Interviewer: Which residue stands out at this site?

Designer: An arginine on a helix of the target, an archaeal winged helix-turn-helix domain-containing protein. In the starting antibody Fv, two glutamates pair with its charge and three hydrophobic side chains rest against it. All structures and binding effects here come from calculation, with nothing measured.

Interviewer: The target's sequence is: MAEELKDRILKFLEDKRGQKFNIRAISKELGISYATCLKWVEVLIAENKIKVEDYGNIKLVWVEENERPSGEN

The starting Fv, numbered sequentially along each chain, is: VH: QVQLQESGPGLVEPSGTLSLTCAVSGGSISDGDIWTWVRQTPGTGLEWIGEIWSLDKTDYNPSLKSRVTISVDKSKNQFSLKLSSVIAADTAAYYCAREPNGLVFYDYWGQGTLVTVSS VL: DIQMTQSPSSLSASVGDRVSITCRASQNINNVLNWYQQKPGKAPKLLINAASNLQSGVPSRVSGSGSGTDFTLTISSLQSEDFATYYCQQYADNPWTFGQGTKVEIK

Predicted starting complex, target first:
């Protein structure tokens, strides 16, 4: 339930590696409430799974490009 | 800077359709912003009606969703509200507003236009 | 829907007074709350976003605080231009809802 939403947010960002998104855009793309999206994005930031740039009234978040996939091939 | 101005008939018959247009000047309707309709009555206060972004993606207040359509005319730099099957409770001042993408507030509002549903 | 309840519905005050307006959400909304000011015949004007972030051009005598369900707008020394109606708005979930308003009137 709630953890599924965190995983959906992370998956969305991983599918778009290197692209920066604000919270409002993520919430609209995934069809989830703004507050839920913000909550799990902040958790993902705290877990060091995503990056953030804070411009005061707007936060941009993304997943960095990986140098090598862990699964190889 | 950016200015928004509502226009449309101020009187609508019961069961009719309320139809308003918001003209945007000093800027353009862009894919990044969210264009919003809000209404206000002394009794119910401010009520979010719905919004449109990316020219054609919409979200509506569930209490109104069966009766509301918001659309954009990019060539005229305008967006519109239609509310069908109106009743006396739809009498309100109607505002259009802009939410800059990612900011979650309305930085520019129209002056508002009163629409009365004659009973 | 998330209900937003403002208190008081109106108040009378003099220039120089400290006034506080409260807003309570029916559920936890963290800090995802805006405050607007509205003068007669005018559209609302944003004062504060995210509960406490003062907008550019808003005087420093205006401040916001709170998190969770209880929020406060404070005007530390009321000026003549502050007589208006104030609204909170949650943006945590659809539909975005407003408080009923607090009218600040001259005593």
């Amino acid at each position: 339930m709630a953890e599924e939403l965190k995983d959906r947010i992370l998956k969305f960002l991983e599918d778009k590696r290197g692209q920066k998104f604000n919270i409002r855009a993520i919430s609209k793309e995934l069809g989830i409430s703004y507050a839920t999206c913000l909550k799990w994005v902040e958790v993902l930031i705290a877990e060091n799974k995503i990056k953030v740039e804070d411009y005061g009234n707007i936060k941009l978040v993304w997943v960095e490009e990986n140098e090598r996939p862990s699964g190889e091939n | 800077q950016v200015q928004l101005q509502e226009s449309g008939p101020g009187l609508v018959e019961p069961s009719g359709t309320l139809s308003l247009t918001c003209a945007v000047s000093g800027g353009s309707i862009s894919d990044g912003d969210i264009w919003t309709w809000v209404r206000q009555t002394p009794g119910t206060g401010l009520e979010w009606i719905g919004e449109i972004w990316s020219l054609d993606k919409t979200d509506y207040n569930p209490s109104l969703k069966s009766r509301v359509t918001i659309s954009v005319d990019k060539s005229k730099n305008q967006f519109s509200l239609k509310l069908s099957s109106v009743i006396a409770a739809d009498t309100a001042a109607y505002y259009c507003a802009r939410e800059p993408n990612g900011l979650v507030f309305y930085d520019y509002w129209g002056q508002g236009t009163l629409v009365t549903v004659s009973s | 829907d998330i209900q937003m309840t403002q208190s008081p519905s109106s108040l009378s005050a003099s220039v120089g007074d400290r006034v506080s307006i409260t807003c309570r959400a029916s559920q936890n909304i963290n800090n995802v709350l805006n405050w607007y000011q509205q003068k007669p015949g005018k559209a609302p004007k944003l004062l504060i976003n995210a509960a406490s972030n003062l907008q550019s051009g808003v005087p420093s005598r205006v401040s916001g605080s709170g998190s969770g369900t209880d929020f406060t707008l404070t005007i530390s020394s009321l000026q003549s231009e502050d007589f208006a109606t104030y609204y909170c708005q949650q943006y945590a979930d659809n539909p975005w809802t407003f408080g009923q308003g607090t009218k600040v009137e001259i005593k």

How do they meet?

Designer: That arginine is the target's Arg24, paired with heavy Glu51 and Glu99 and flanked by heavy Ile34, heavy Val104 and light Trp96. The light chain also covers the target's Ser33, Tyr34 and Ala35, while the heavy chain reaches its Lys28 and Asn57.

Interviewer: The first mutant has glutamate in place of light Asp93, a CDR-L3 residue lying against the target's Ser33. What happens?

Designer: Predicted affinity rises, and this becomes the baseline. Glu93 only grazes Ser33, but heavy Asn101 gains a hydrogen bond to the target's Asn22. Any benefit seems indirect.

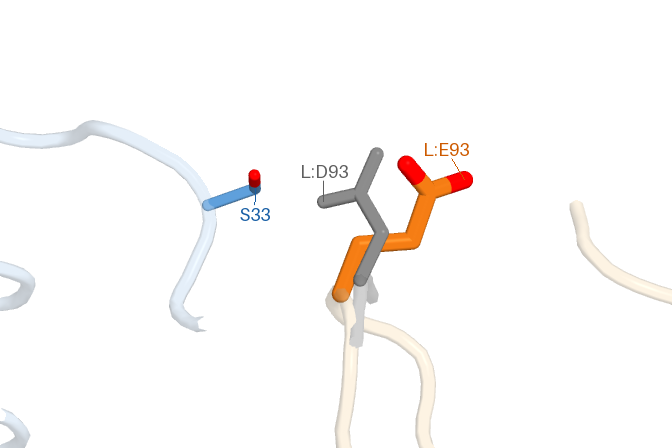
Glutamate in place of light Asp93 near the target's Ser33, with the old side chain gray, the new one orange and target residues blue. These views use one predicted model apiece and draw its polar contacts as dashes; the description keeps to bonds found in a majority of the models.

Interviewer: What about glutamine in place of heavy Gly102? That CDR-H3 glycine just brushes the target's Asn22, Arg24, Asn57 and Ile58.

Designer: It underperforms in silico. Gln102 lies against Arg24 and Ala25 and hydrogen-bonds to the Ala25 backbone. However, heavy Asn101 now holds Asn22 through a backbone hydrogen bond instead of its earlier one, which suggests a costly adjustment of the loop.

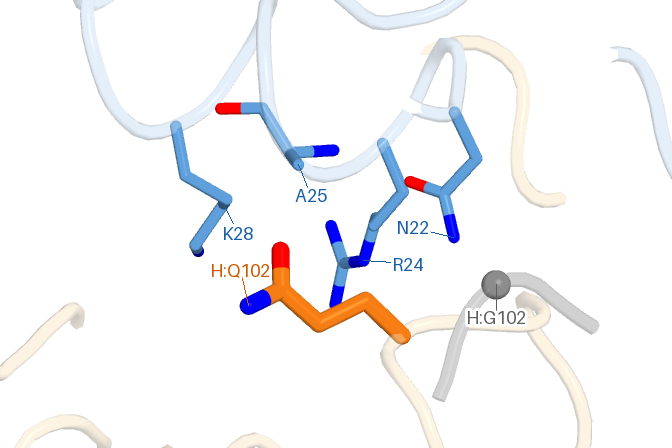
Glutamine in place of heavy Gly102, with the target's Asn22, Arg24, Ala25 and Lys28.

Interviewer: And the smaller serine in place of heavy Gly102?

Designer: That mutant comes out far behind in the prediction. Ser102 merely skims the target's Asn22, and heavy Asn101 switches its bond in the same way. Serine may disturb the loop while reaching too little to compensate.

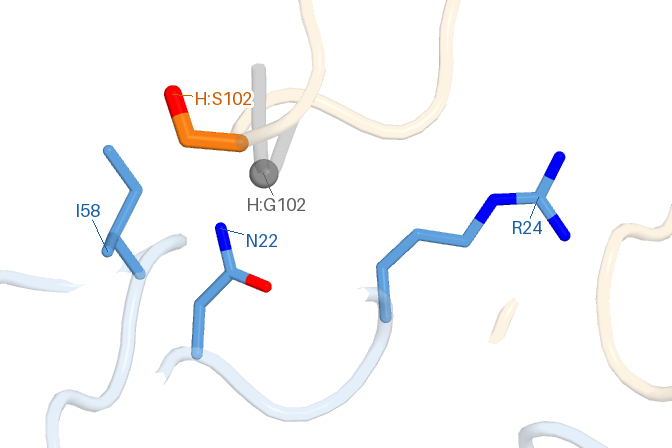
Serine in place of heavy Gly102, with the target's Asn22, Arg24 and Ile58.

Interviewer: Next is lysine in place of light Trp96, whose ring in CDR-L3 rests on the target's Arg24.

Designer: Predicted affinity falls sharply. No reliable pose emerges, so I can't describe new contacts. Plausibly, removing a broad ring and setting a positive charge beside arginine both hurt.

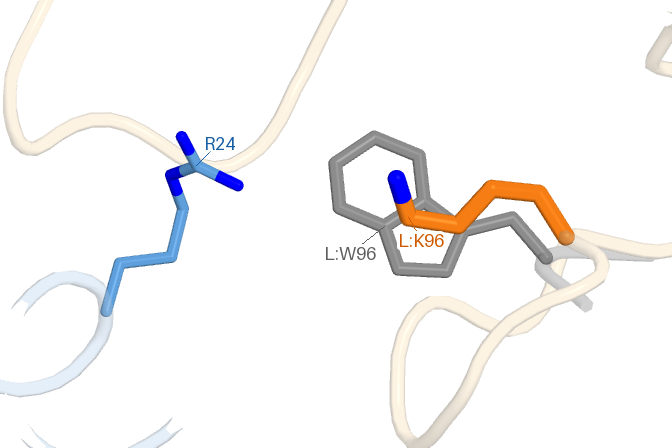
Lysine in place of light Trp96, with the target's Arg24.

Interviewer: How does phenylalanine fare in place of the lightly touching heavy Gly102?

Designer: The prediction is about level, so glycine stays. Phe102 covers the target's Arg24, Ala25 and Lys28 and makes a backbone hydrogen bond to Asn22, while heavy Asp59 gains a salt bridge to Lys28. But heavy Ile34 leaves Arg24, and heavy Asn101 again switches its bond. Gains and losses appear to cancel.

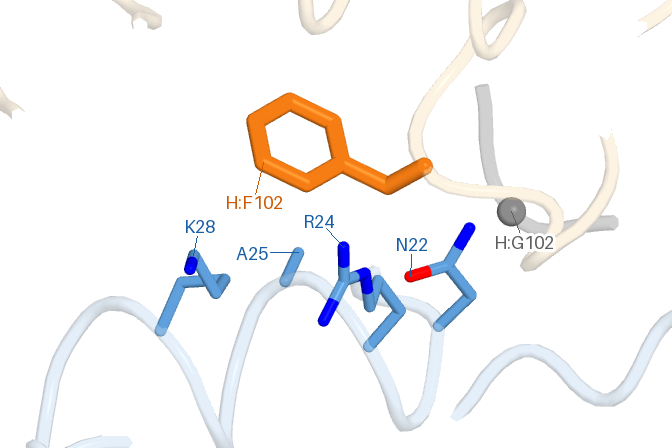
Phenylalanine in place of heavy Gly102, with the target's Asn22, Arg24, Ala25 and Lys28.

Interviewer: Light Asn94, in CDR-L3, has only a glancing contact with the target's Arg24. What does aspartate do in its place?

Designer: The swap is computed to be favorable and joins the baseline. Asp94 still hardly meets Arg24, but heavy Trp53 now rests on the target's Glu29, and heavy Asp59 pairs with its Lys28. Extra negative charge may suit this positive patch even without a direct salt bridge.

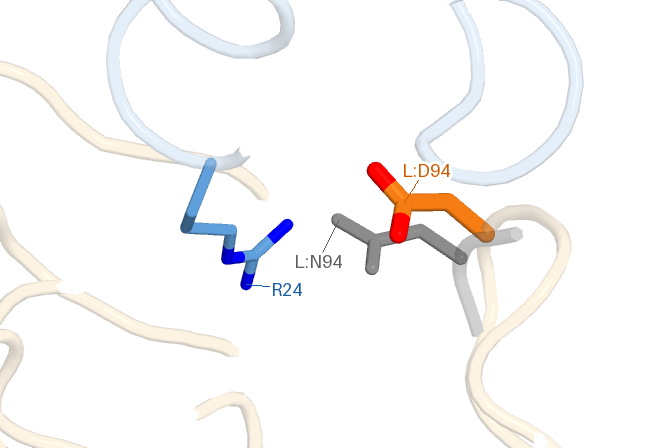
Aspartate in place of light Asn94, with the target's Arg24.

Interviewer: Take isoleucine in place of heavy Leu103, which sits in CDR-H3 against the target's loop residues Asn57 and Ile58.

Designer: This mutant is expected to be a weaker binder. Ile103 loses Asn57 and scarcely reaches Ile58. Branching closer to the backbone probably puts its bulk too far from that loop.

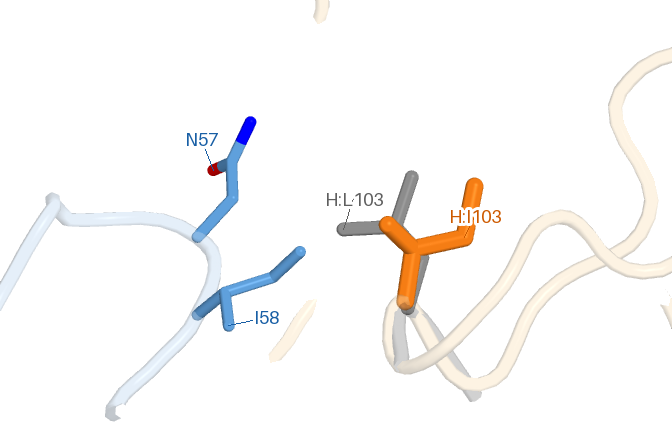
Isoleucine in place of heavy Leu103, with the target's Asn57 and Ile58.

Interviewer: What of arginine in place of heavy Gly102, with its faint contacts around the target's Arg24?

Designer: It comes out behind in the prediction. Arg102 lies along Arg24 and Ala25 with a backbone hydrogen bond to Asn22, and light Asn53 reaches the target's Asn57. Yet heavy Ile34 loses Arg24, heavy Leu103 loses Asn57, and heavy Asn101 switches its bond. Positive charge near Arg24 may add to the cost.

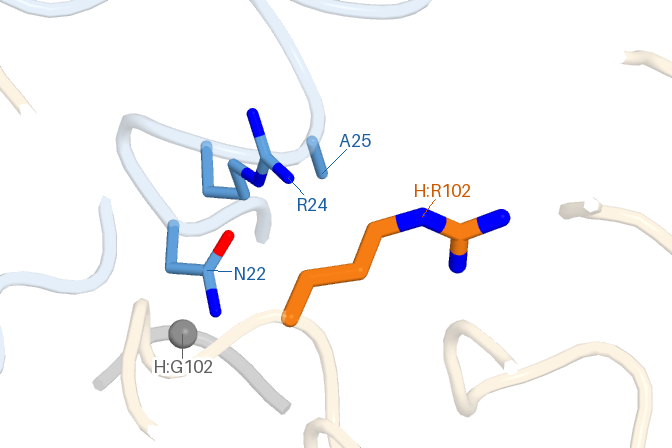
Arginine in place of heavy Gly102, with the target's Asn22, Arg24 and Ala25.

Interviewer: In CDR-L1, light Val32 leans on the target's Tyr34. Suppose leucine takes its place.

Designer: That outperforms in silico and is carried forward. Leu32 contacts both Tyr34 and Ala35, while the light Ala92 backbone and light Glu93 gain hydrogen bonds to the target's Ser33. The longer hydrophobic side chain seems to fit this helix better, perhaps settling CDR-L3 as well.

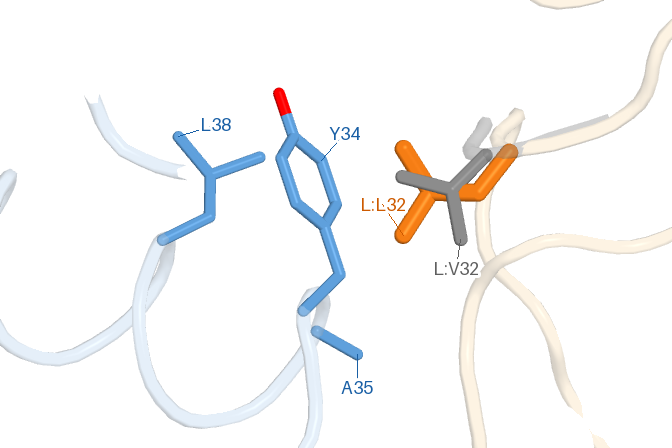
Leucine in place of light Val32, with the target's Tyr34, Ala35 and Leu38.

Interviewer: And isoleucine in place of heavy Gly102, where the loop skirts the target's Asn22 and Arg24?

Designer: The swap is computed to be strongly unfavorable. Ile102 only brushes Asn22, and heavy Asn101 loses its hydrogen bond there with no replacement. Like serine, it seems to sacrifice glycine's backbone freedom without gaining the contacts that longer side chains make.

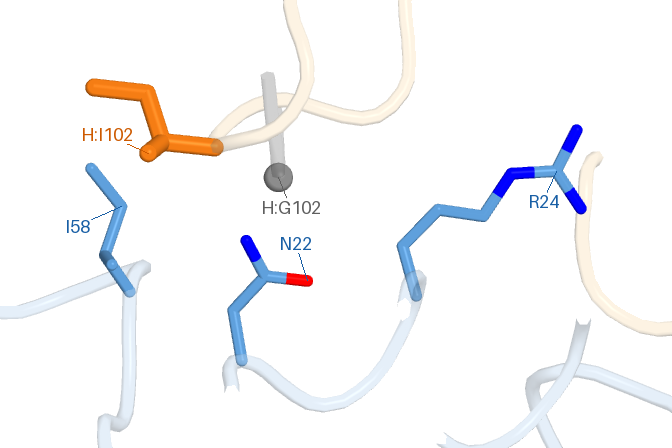
Isoleucine in place of heavy Gly102, with the target's Asn22, Arg24 and Ile58.

Interviewer: Heavy Asp59, in CDR-H2, forms a salt bridge with the target's Lys28. What follows from tryptophan in its place?

Designer: Predicted affinity falls. Trp59 rests on Lys28, but heavy Ile34 loses that lysine, and both light-chain hydrogen bonds to the target's Ser33 disappear. A bulky ring looks like a poor substitute for the opposite charge.

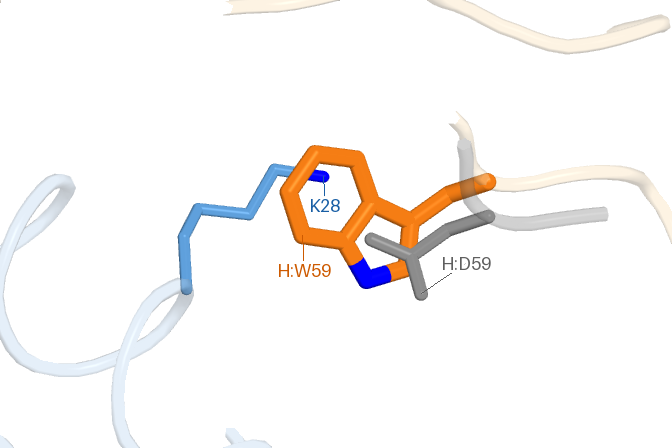
Tryptophan in place of heavy Asp59, with the target's Lys28.

Interviewer: Nearby, heavy Lys57 pairs with the target's Glu29. How about arginine in its place?

Designer: Predicted binding is essentially unchanged, and the baseline keeps lysine. Arg57 preserves the salt bridge, although heavy Trp53 slips off Glu29. Either positive side chain appears to serve.

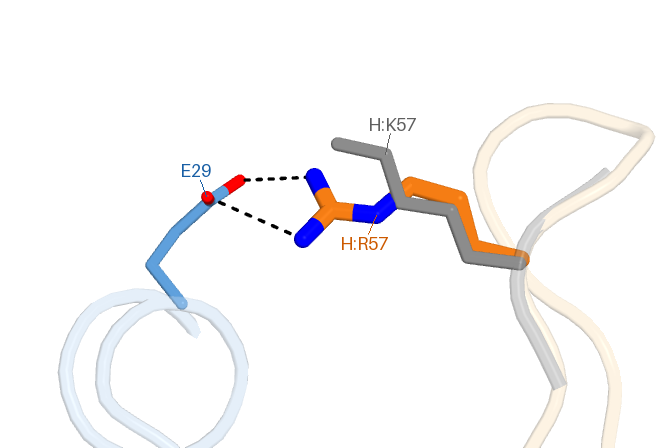
Arginine in place of heavy Lys57, with the target's Glu29.

Interviewer: Now serine in place of light Leu32, which covers the target's Tyr34 and Ala35.

Designer: The mutant underperforms in silico. Ser32 hardly reaches Tyr34, and light Ala92 loses its backbone hydrogen bond to the target's Ser33. Alongside valine and leucine, this suggests the position rewards hydrophobic reach.

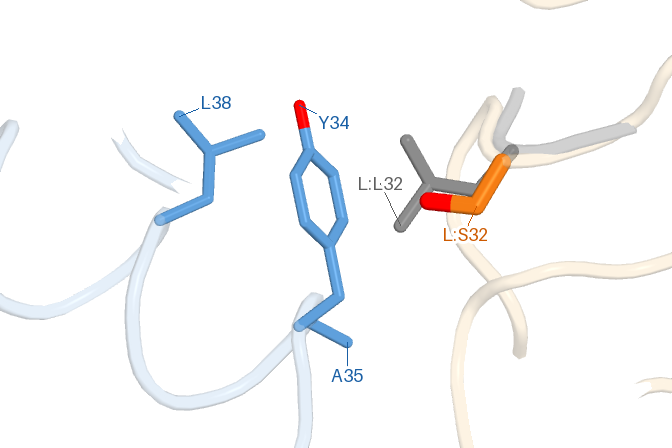
Serine in place of light Leu32, with the target's Tyr34, Ala35 and Leu38.

Interviewer: The backbone of light Ala92, in CDR-L3, hydrogen-bonds to the target's Ser33 and to the Ala35 backbone. What does aspartate do in its place?

Designer: It is expected to be a much weaker binder. Asp92 hydrogen-bonds to Ser33 and the backbone of Tyr34 and Ala35, and light Asp94 gains salt bridges to the target's Arg24 and Lys28. Meanwhile light Tyr91 leaves Tyr34, heavy Ile34 leaves Arg24, and light Glu93 touches Ser33 without its hydrogen bond. The contacts don't fully explain so large a drop, though lost packing and a partly buried charge may contribute.

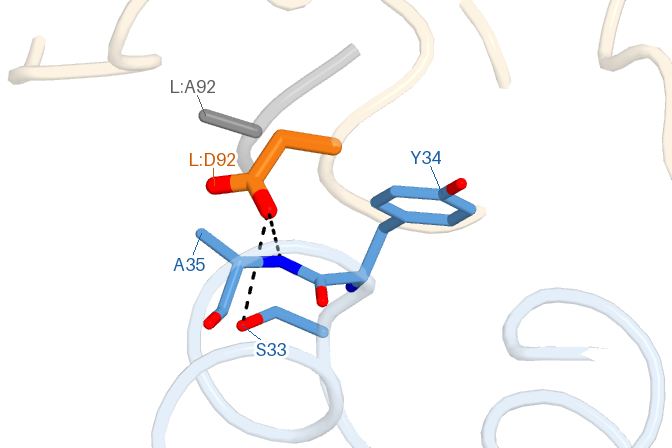
Aspartate in place of light Ala92, with the target's Ser33, Tyr34 and Ala35.

Interviewer: What about methionine in place of heavy Leu103, against the target's Asn57 and Ile58?

Designer: The two come out roughly even in the prediction, so leucine remains. Met103 gives up Asn57 but stays firmly on Ile58. Since isoleucine loosened both, the hydrophobic contact with Ile58 may matter more.

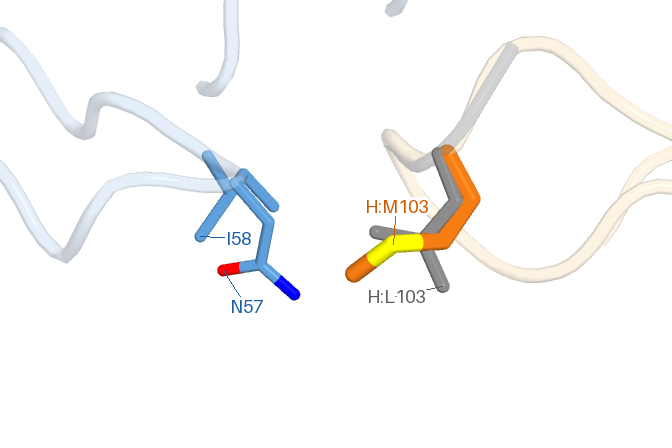
Methionine in place of heavy Leu103, with the target's Asn57 and Ile58.

Interviewer: And glutamate in place of light Trp96, the ring against the target's Arg24?

Designer: Predicted affinity falls steeply. Glu96 finds no lasting contact with the target, heavy Trp53 leaves Glu29, and light Ala92 loses its bond to Ser33. With both charges faring badly, the ring itself is probably what counts.

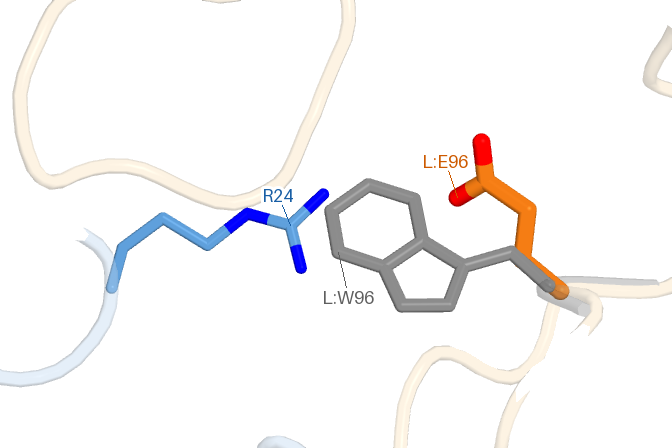
Glutamate in place of light Trp96, with the target's Arg24.

Interviewer: Which design is best overall?

Designer: The one with light Leu32, Glu93 and Asp94 and an unchanged heavy chain. It comes out far ahead of the start in the prediction, with a confidently modelled interface.

Its sequence is: VH: QVQLQESGPGLVEPSGTLSLTCAVSGGSISDGDIWTWVRQTPGTGLEWIGEIWSLDKTDYNPSLKSRVTISVDKSKNQFSLKLSSVIAADTAAYYCAREPNGLVFYDYWGQGTLVTVSS VL: DIQMTQSPSSLSASVGDRVSITCRASQNINNLLNWYQQKPGKAPKLLINAASNLQSGVPSRVSGSGSGTDFTLTISSLQSEDFATYYCQQYAEDPWTFGQGTKVEIK

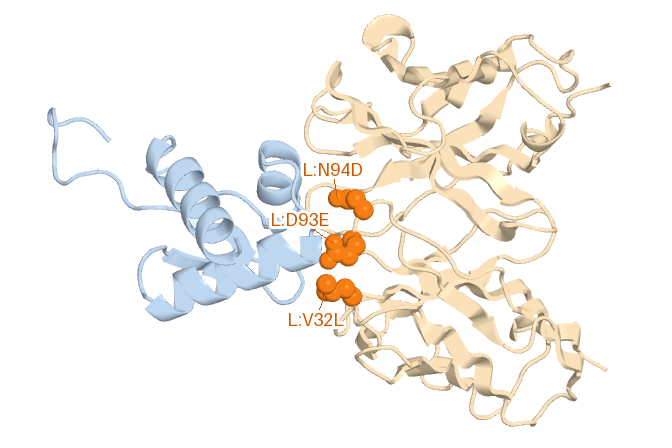
The whole final complex, with the target pale blue, the binder pale orange and side chains that differ from the start as orange spheres.

Interviewer: So what does this target want from a binder?

Designer: The predictions favor acidic partners for its Arg24 and Lys28, supplied by heavy Glu51, Glu99 and Asp59, with packing from heavy Ile34, Trp53 and Val104 and especially light Trp96. Its Glu29 takes lysine or arginine at heavy 57, and its Ile58 takes leucine or methionine at heavy 103.

Around the target's Ser33, Tyr34 and Ala35, they favor leucine at light 32, the ring of light Tyr91, a small light Ala92 and glutamate at light 93, with aspartate at light 94 near Arg24. Glycine at heavy 102 preserves the bond from heavy Asn101 to the target's Asn22, and only phenylalanine matches it among the swaps tried.

They disfavor charge at light 92 or 96, serine at light 32, tryptophan at heavy 59, isoleucine at heavy 103, and above all serine or isoleucine among the choices at heavy 102.